Variants of a minibinder against an Archangium TIGR02265 family protein

The binder covered a mostly helical surface of its target, a TIGR02265 family protein from Archangium. Nonpolar side chains and threonines lay there among several arginines, and the site extended over two basic strand residues to a loop bearing a pair of phenylalanines.

Target sequence: MASNQDAVELGSPRELELRLTLIPLGDTVRGYFFNCALEQVRLQGDEEALRRCIEASGLESTTAFFKYPMSALLRLLYHVAWALKDSSGSFEASMRQLGQWTAKEFLAGSVGRTMLLLAGSNLKRLADYLPTAYRTGWEHGWGDVTWTGSRQCLVSIHGNVVPYPYFEGVFLEVFQAAGATHLKVKGWQVGTTDTRYSLSWD

Starting binder, 71 residues in three helices: MTNEELIKASNIAMAEVVAKYLKLGLEEKAEKALQFWLDNSFKPSNPETVKKYVEENKKYVEEQEKEIAKH

Folding the sequences together gives this model.
């Protein structure tokens, strides 16, 4: 008999339920993540889809800096990704767009702008800030960076239930904002809560 | 001011400290200020911890402004 992980398609309702069982007890995230995701649906102009996404999260509203259940965010991300699937082309593309949008909003804020200012055009320094930046958004897990060349690195995320396309989007936005040209980002699951990303640029 | 507005104002003040150190060429101090700020940025979760975060940052900013004034 195949395991649930062997038979479960990324982005299916069953796959979401599996990830929900892996969330650490009491794990929280900032309300900021909710607002970023909901805005993407709101911009589509489909009020019914927006209502369904809010309902799925179980939260009527969020305050950007307060903490809310990680399970609420994961449900929201999946429902938003499903709602955006037709316009983006796939669940993976939708999830990637959510990561890009979240990163764009972070970098427009004071913390993100300050990190870019301190890094300058030094992508190695930018990458060195990623583990610290991770801690500003995520209560559990960690990330690390391994350089495999002067313009090439491997980023690993450990212990986060969000699927790999989300962080593909995050890294696309962050490294491009810091000056990487012809940036290529390719991520994959190493395990349900462990992901890896190959980054390279010219 | 709302809790969100208080946090935003506090974050702007912290960002200004880092920027001032960078303009003075004091990269080590800029990095230390950013690290202090990031280490504390996840702590606000309710009105009480927002107030605490804002006050701690205000105290830190005041100390750094004195140091900056020496340069």
């Amino acid at each position: 008999m195949a395991s649930n992980q062997d038979a479960v398609e990324l982005g299916s309702p069953r796959e979401l339920e599996l990830r929900l069982t892996l969330i650490p007890l009491g794990d929280t995230v900032r309300g900021y993540f909710f607002n970023c995701a909901l805005e993407q649906v709101r911009l589509q102009g489909d009020e019914e889809a927006l209502r369904r996404c809010i309902e799925a999260s179980g939260l009527e509203s969020t305050t950007a800096f307060f903490k809310y259940p990680m399970s609420a965010l994961l449900r929201l991300l999946y429902h938003v990704a499903w709602a955006l699937k037709d316009s983006s082309g796939s669940f993976e593309a939708s999830m990637r767009q959510l990561g890009q949008w979240t990163a764009k909003e972070f970098l427009a804020g004071s913390v993100g702008r300050t990190m870019l200012l301190l890094a300058g055009s030094n992508l190695k320094r930018l990458a060195d800030y990623l583990p610290t930046a991770y801690r500003t958004g995520w209560e559990h897990g960690w990330g690390d960076v391994t350089w495999t060349g002067s313009r090439q690195c491997l980023v690993s995320i450990h212990g986060n239930v969000v699927p790999y396309p989300y962080f593909e989007g995050v890294f696309l936005e962050v490294f491009q904002a810091a000056g990487a040209t012809h940036l290529k980002v390719k991520g994959w699951q190493v395990g349900t809560t462990d992901t890896r990303y190959s980054l390279s640029w010219d | 001011m709302t809790n969100e507005e208080l946090i935003k104002a506090s974050n702007i003040a912290m960002a200004e400290v880092v920027a001032k150190y960078l303009k003075l060429g004091l990269e080590e101090k800029a990095e230390k200020a950013l690290q202090f700020w990031l280490d504390n940025s996840f702590k606000p979760s309710n009105p009480e911890t927002v107030k605490k975060y804002v006050e701690e940052n205000k105290k830190y900013v005041e100390e750094q402004e004195k140091e900056i004034a020496k340069h």

All structures and binding outcomes described here were predicted by computer, and none was measured. A script chose the changes and applied each set to the best design so far.

Variant 1. With F42L installed, the design was predicted to bind better. Phe42, in the binder's second helix, had rested against target Lys67, Thr136 and Glu139. Leucine kept the contact with Thr136, reached target Arg135 and made a backbone hydrogen bond to target Arg30. The smaller nonpolar side chain may have let the main chain settle nearer the target. F42L was carried forward.

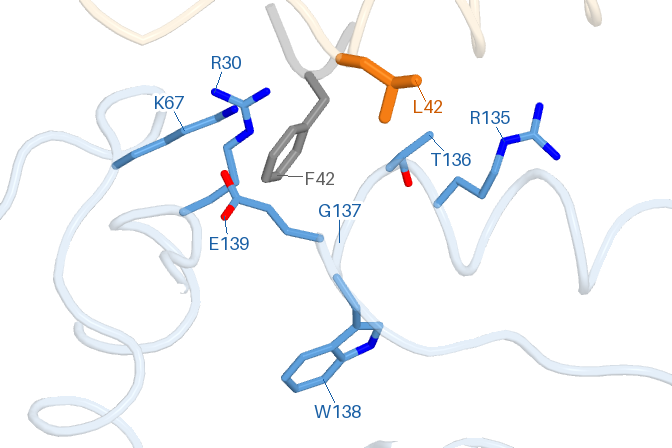
F42L, with the old side chain in gray, the new one in orange, and target Arg30, Lys67, Arg135, Thr136 and Glu139 among the residues in blue. Here and below, any dashes link polar atoms that lie close in one sampled model; a bond that most other predictions lack is treated as absent in the text.

Variant 2. Relative to the best design so far, W37V made predicted binding far poorer. Trp37, in the second helix, had lain across target Ser110, Val111 and Thr114, and with valine the binder could not be placed reliably on the target. A short, branched side chain probably could not cover the stretch of helix that the broad indole ring had spanned, and valine is also less suited to a helical backbone. Trp37 stayed.

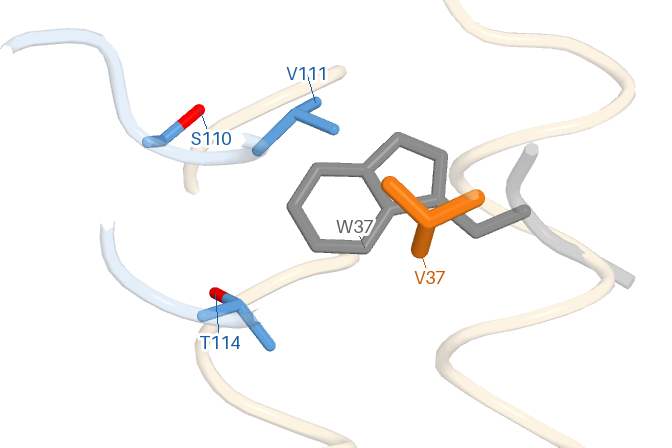
W37V beside target Ser110, Val111 and Thr114.

Variant 3. Next came A15I and Q35M, which together hurt modelled binding badly. Ala15 in the first helix had only grazed target Thr114, and Gln35 in the second had brushed target Thr132 and Arg135. The variant had no dependable bound structure to inspect. Isoleucine may have crowded a space suited to a methyl group, or methionine may have been a poor substitute for a polar amide, but neither change was tested alone. Both were dropped.

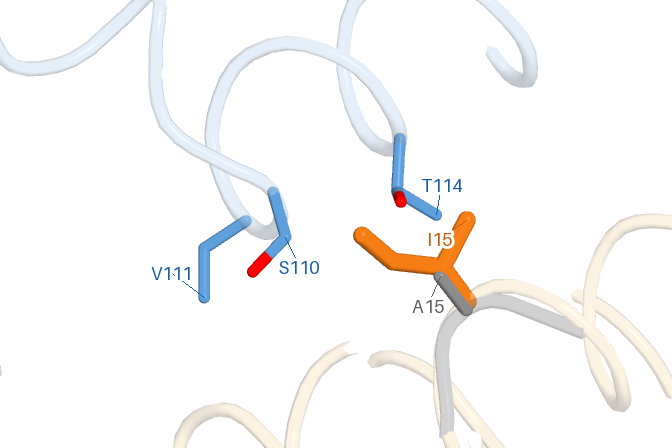
A15I near target Ser110, Val111 and Thr114, with the variant laid onto the earlier design's pose.

Variant 4. Following I12E, the complex showed a large improvement in computed binding. Ile12, in the first helix, had made no lasting contact with the target, whereas glutamate formed a salt bridge with target Arg113. The gain plausibly came from replacing an unused nonpolar group with a carboxylate in reach of a positive charge, giving this helix another point of attachment. I12E was carried forward.

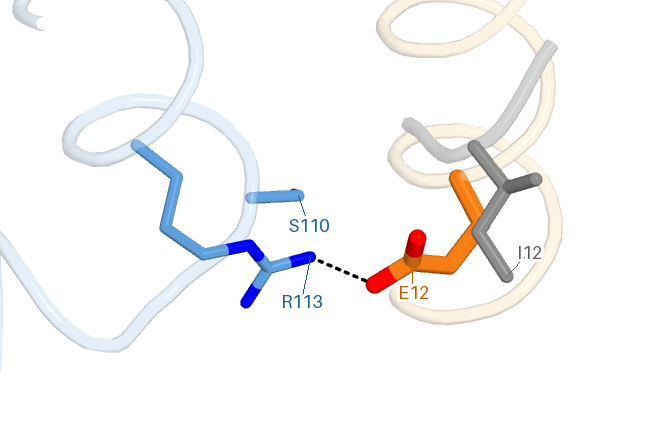
I12E with target Ser110 and Arg113.

Variant 5. The model suggested that L34F enhanced recognition of the target. In the best design so far, Leu34 of the second helix had touched target Met115 and Leu118. Phenylalanine kept both and also met Val111, Thr114 and Tyr129. Its larger, flat ring appeared to fill this mostly hydrophobic patch more completely than leucine had. L34F joined the retained changes.

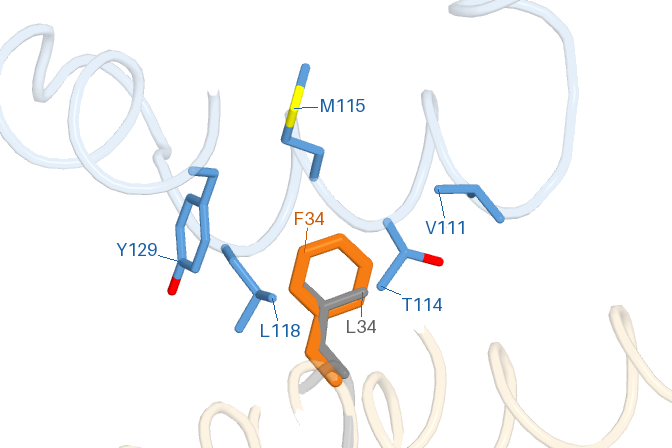
L34F among target Val111, Thr114, Met115, Leu118 and Tyr129.

Variant 6. For E28K, the predicted verdict was an equivalent binder. Position 28 lay in the second helix, but neither glutamate nor lysine engaged the target consistently from there. That lack of a partner probably explained why even a reversal of charge mattered so little. Glu28 was kept.

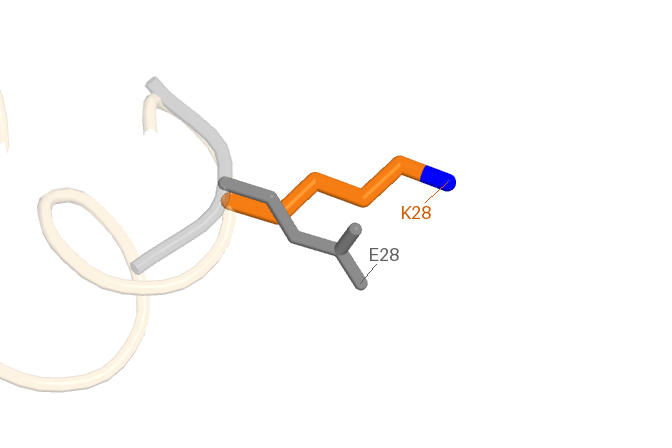
E28K, with no target residue close enough to be drawn.

Variant 7. With S41W in place, the design was expected to bind about as well as before. Ser41, in the second helix, had made a backbone hydrogen bond to target Arg30. Tryptophan preserved it and added packing against target Phe65, Val111 and Thr136, while binder Leu38 also gained contact with Val111. The contacts did not explain why this extra packing brought no benefit. Ser41 remained.

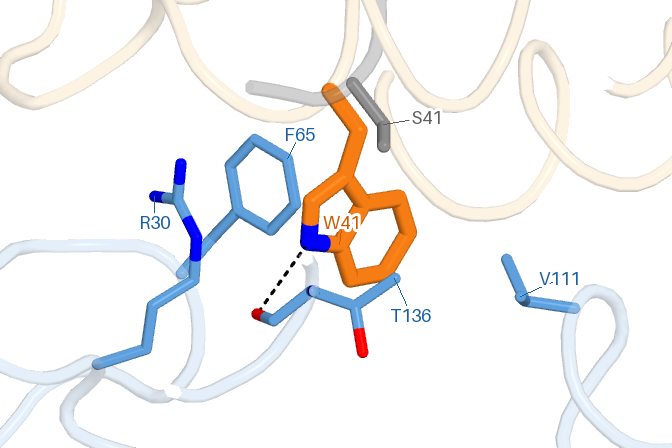
S41W with target Arg30, Phe65, Val111 and Thr136.

Variant 8. Compared with the best design so far, E31K and P44V gave a better predicted binder. Glu31, in the second helix, had formed a salt bridge with target Arg125, and lysine instead put a positive charge beside that arginine. In the loop after this helix, Val44 kept the backbone hydrogen bond that Pro44 had made to target Arg30 and added packing against target Phe66. Binder Leu42 and Ser45 gained backbone hydrogen bonds with target Lys67, and binder Leu38 met target Val111. Freeing the loop from proline's constraint may have outweighed an unfavorable charge pairing, although the two changes were never separated. Both were carried forward.

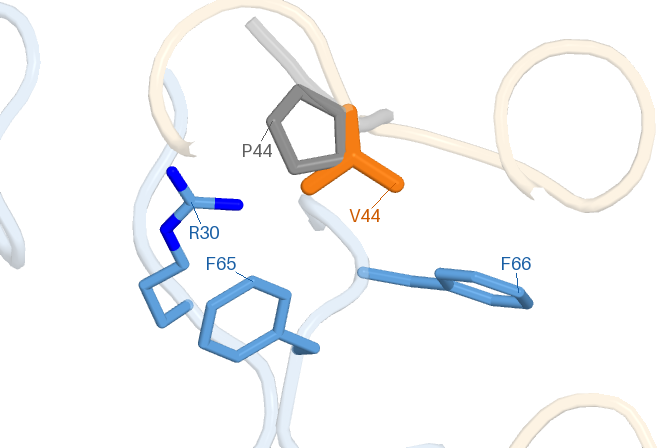
P44V with target Arg30, Phe65 and Phe66.

Variant 9. The next pair, E27Y and L42P, left modelled binding essentially unchanged. Both lay in the second helix. Tyrosine gave up the salt bridge from Glu27 to target Arg125, while proline retained the backbone hydrogen bond from position 42 to target Lys67. Binder Glu4 and Lys8 came against target Phe65, and binder Lys31 no longer sat near Arg125, so gains may have offset losses. Proline was perhaps tolerated because it fell near the end of the helix. Neither change was kept.

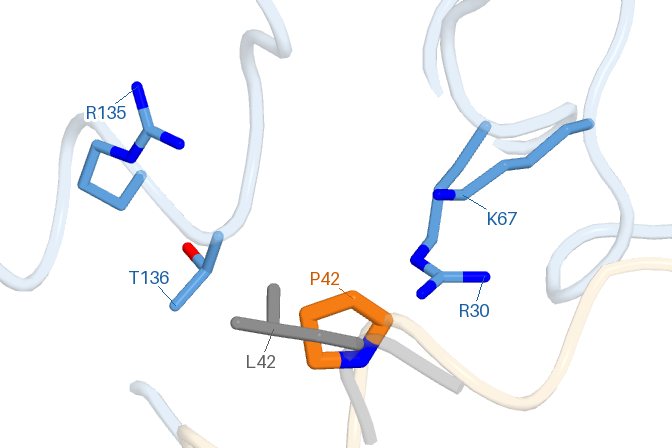
L42P with target Arg30, Lys67, Arg135 and Thr136.

Variant 10. After E27K and P47V, the complex showed severely impaired binding in the prediction. Lysine at binder position 27 turned the salt bridge with target Arg125 into a meeting of like charges, though binder Lys31 was no longer close to that arginine. In the third helix, Pro47 had leaned on target Phe66, and valine found no stable contact. Charge repulsion, lost packing or both could have accounted for the drop. The pair was discarded.

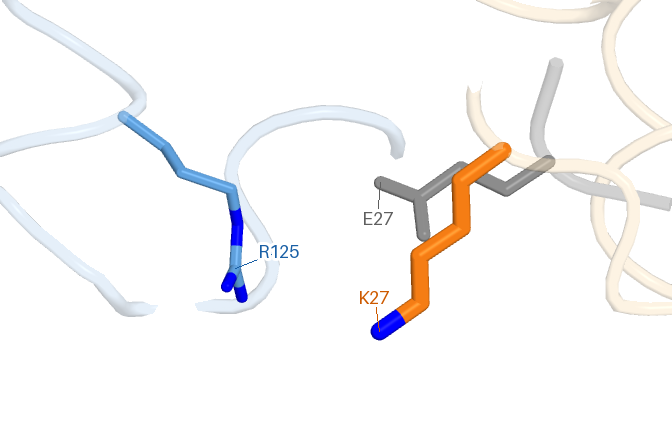
E27K beside target Arg125.

Variant 11. Modelling suggested that A13G with N57Q had little effect on recognition. Position 13 in the first helix and position 57 in the third had no persistent target contact before or after, which probably accounted for the result. Binder Lys31 lost its proximity to target Arg125 without evident benefit. Neither change was adopted.

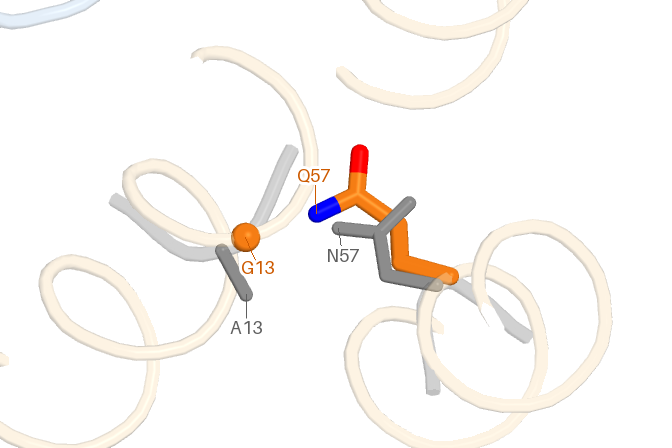
A13G and N57Q, with no target residue near enough to be shown.

Variant 12. The computed verdict on L22I was an equivalent binder. Leu22, in the first helix, had nestled against target Leu117 and Leu118, and isoleucine did the same. These leucines seemed to accept either shape of a similarly sized aliphatic side chain. The close approach of binder Lys31 to target Arg125 was again absent. Leu22 stayed.

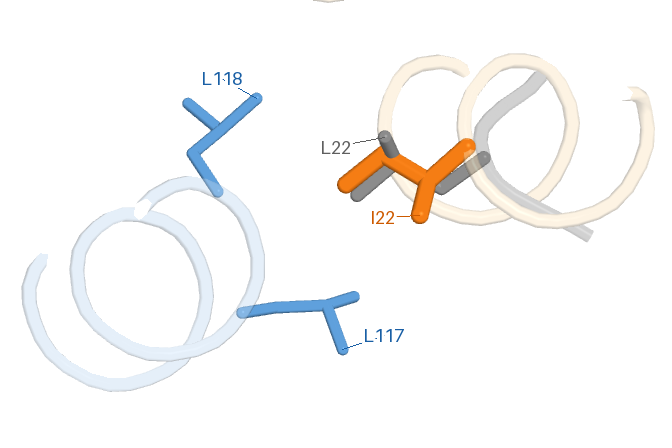
L22I against target Leu117 and Leu118.

Variant 13. With A19Y and S45E installed, predicted binding was about the same. Ala19, in the first helix, had scarcely reached target Leu117, and tyrosine made fuller contact with it. In the binder's loop, Glu45 stayed against target Lys67 and formed a salt bridge with it, but lost the hydrogen bond that had joined the backbones of Ser45 and Lys67. The new side-chain contacts may only have repaid that loss. Both changes were set aside.

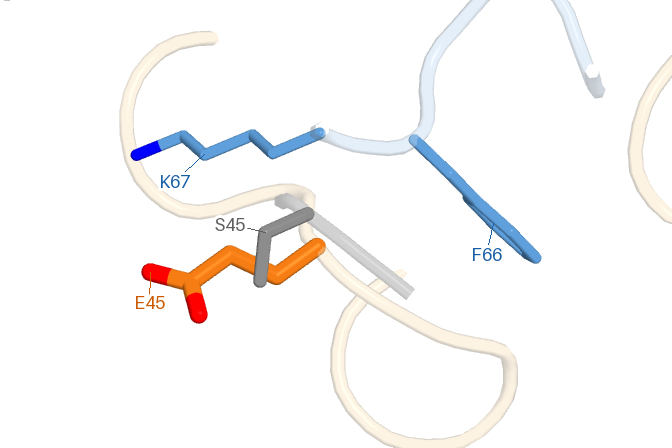
S45E with target Phe66 and Lys67.

Variant 14. Relative to the best design so far, P47I made a far poorer binder in the model. Like valine before it, isoleucine failed to keep the contact between Pro47 and target Phe66. The backbone hydrogen bonds from binder Ser41 to target Arg30 and from binder Leu42 to target Lys67 also disappeared. New packing of Leu42 against target Phe65 and Thr136 did not compensate, nor did the separation of binder Lys31 from target Arg125. This single change suggested that proline both supplied a ring to meet Phe66 and helped shape the preceding loop. Pro47 was retained.

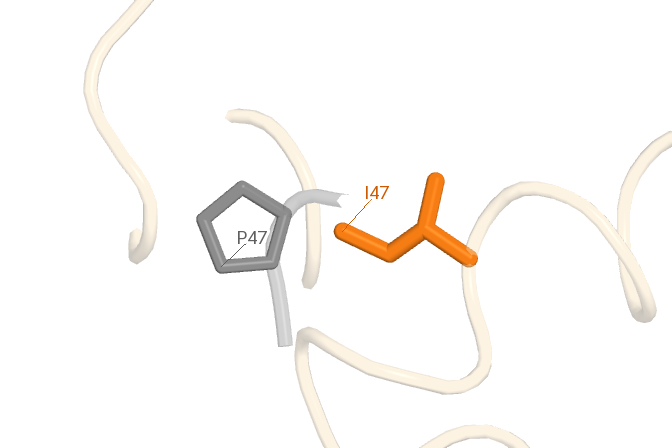
P47I, with the old binder laid onto the new pose and no target residue close enough to be drawn.

Variant 15. Then came N46D, which made no appreciable difference to predicted binding. Asn46, in the loop before the third helix, had skimmed target Phe66, as did aspartate. The two side chains are close in shape, and the added charge apparently found no partner. Asn46 was kept.

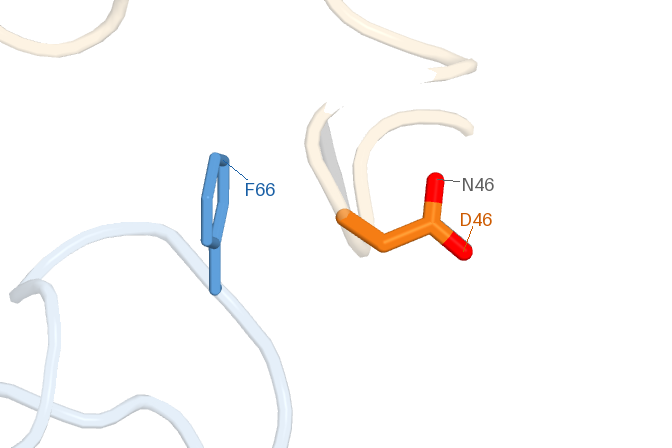
N46D near target Phe66.

Variant 16. Following V50A and Y53F, both in the third helix, computed binding was roughly unchanged. Alanine kept only a trace of the contact between Val50 and target Phe66, and phenylalanine lost the glancing contact of Tyr53 with target Phe65. The backbone hydrogen bond between binder Ser45 and target Lys67 also went. These contacts may have contributed little, which cast doubt on the trade-off proposed for variant 13. Neither change was retained.

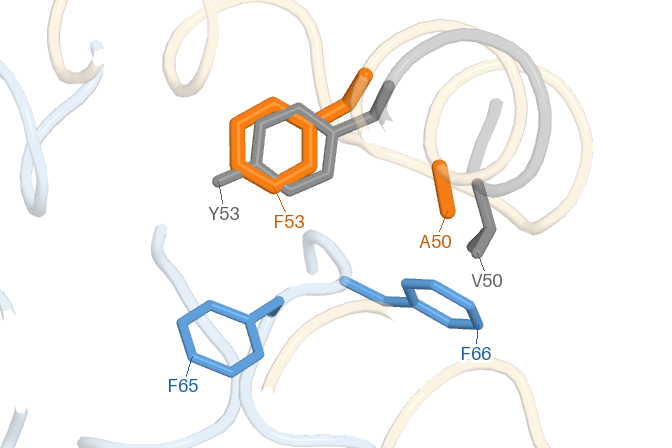
V50A and Y53F with target Phe65 and Phe66.

Variant 17. The model indicated that N3D did not noticeably affect recognition. Asn3, early in the first helix, had lain at the fringe of target Phe66, and aspartate sat more closely against it. A carboxylate has little hydrophobic surface to offer an aromatic ring, which may be why closer contact did not help. Asn3 remained.

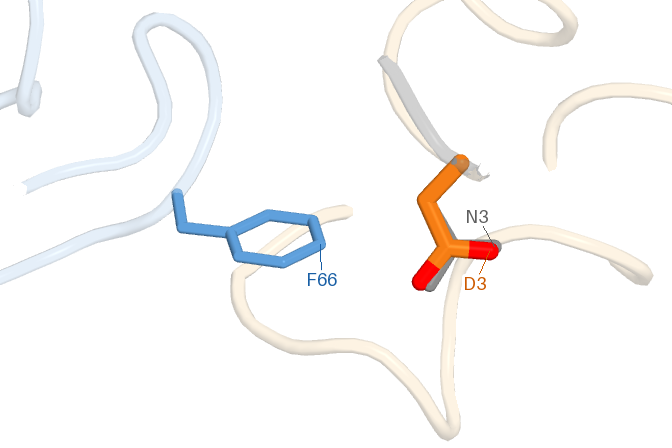
N3D beside target Phe66.

The best design overall was variant 8, which carried I12E, E31K, L34F, L42 from F42L, and P44V. It was predicted to bind far better than the starting design, and its interface was modelled with confidence.

Final sequence: MTNEELIKASNEAMAEVVAKYLKLGLEEKAKKAFQFWLDNSLKVSNPETVKKYVEENKKYVEEQEKEIAKH

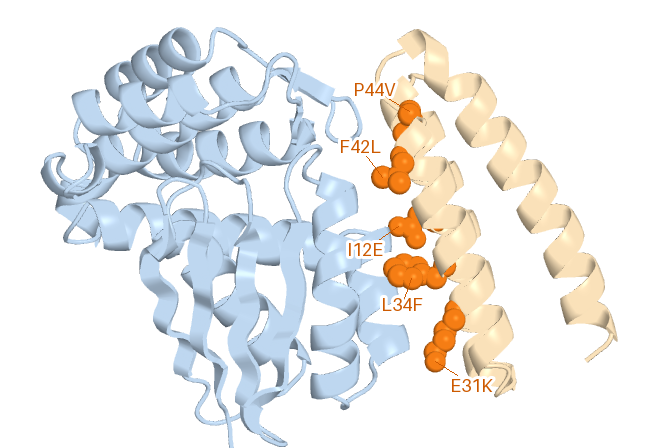
The whole final complex, with the target in pale blue, the binder in pale orange and the side chains that differ from the start as orange spheres.

Against the target's helical face, the predictions favored large aromatic side chains on the binder's second helix: Phe34 in the patch around target Met115 and Tyr129, and Trp37 across target Ser110, Val111 and Thr114. Aliphatic residues at binder positions 18, 22 and 38 completed this packing, and leucine was preferred to phenylalanine at 42. Glutamate was favored at binder position 12, opposite target Arg113. Binder Glu27 paired with target Arg125, though the evidence that this arginine needed an acidic partner was mixed.

At the target's strands and phenylalanine loop, the predictions favored binder Pro47 against target Phe66, with the backbone of binder residues 41 to 45 placed to hydrogen bond with target Arg30 and Lys67. Binder Val44 and Lys31 were supported only as a pair. The changes to avoid were shrinking Trp37 to valine, replacing Pro47 with a branched aliphatic residue, and the combinations A15I with Q35M and E27K with P47V. Extra contact from larger side chains at binder positions 19 and 41 brought no predicted gain in the variants tried.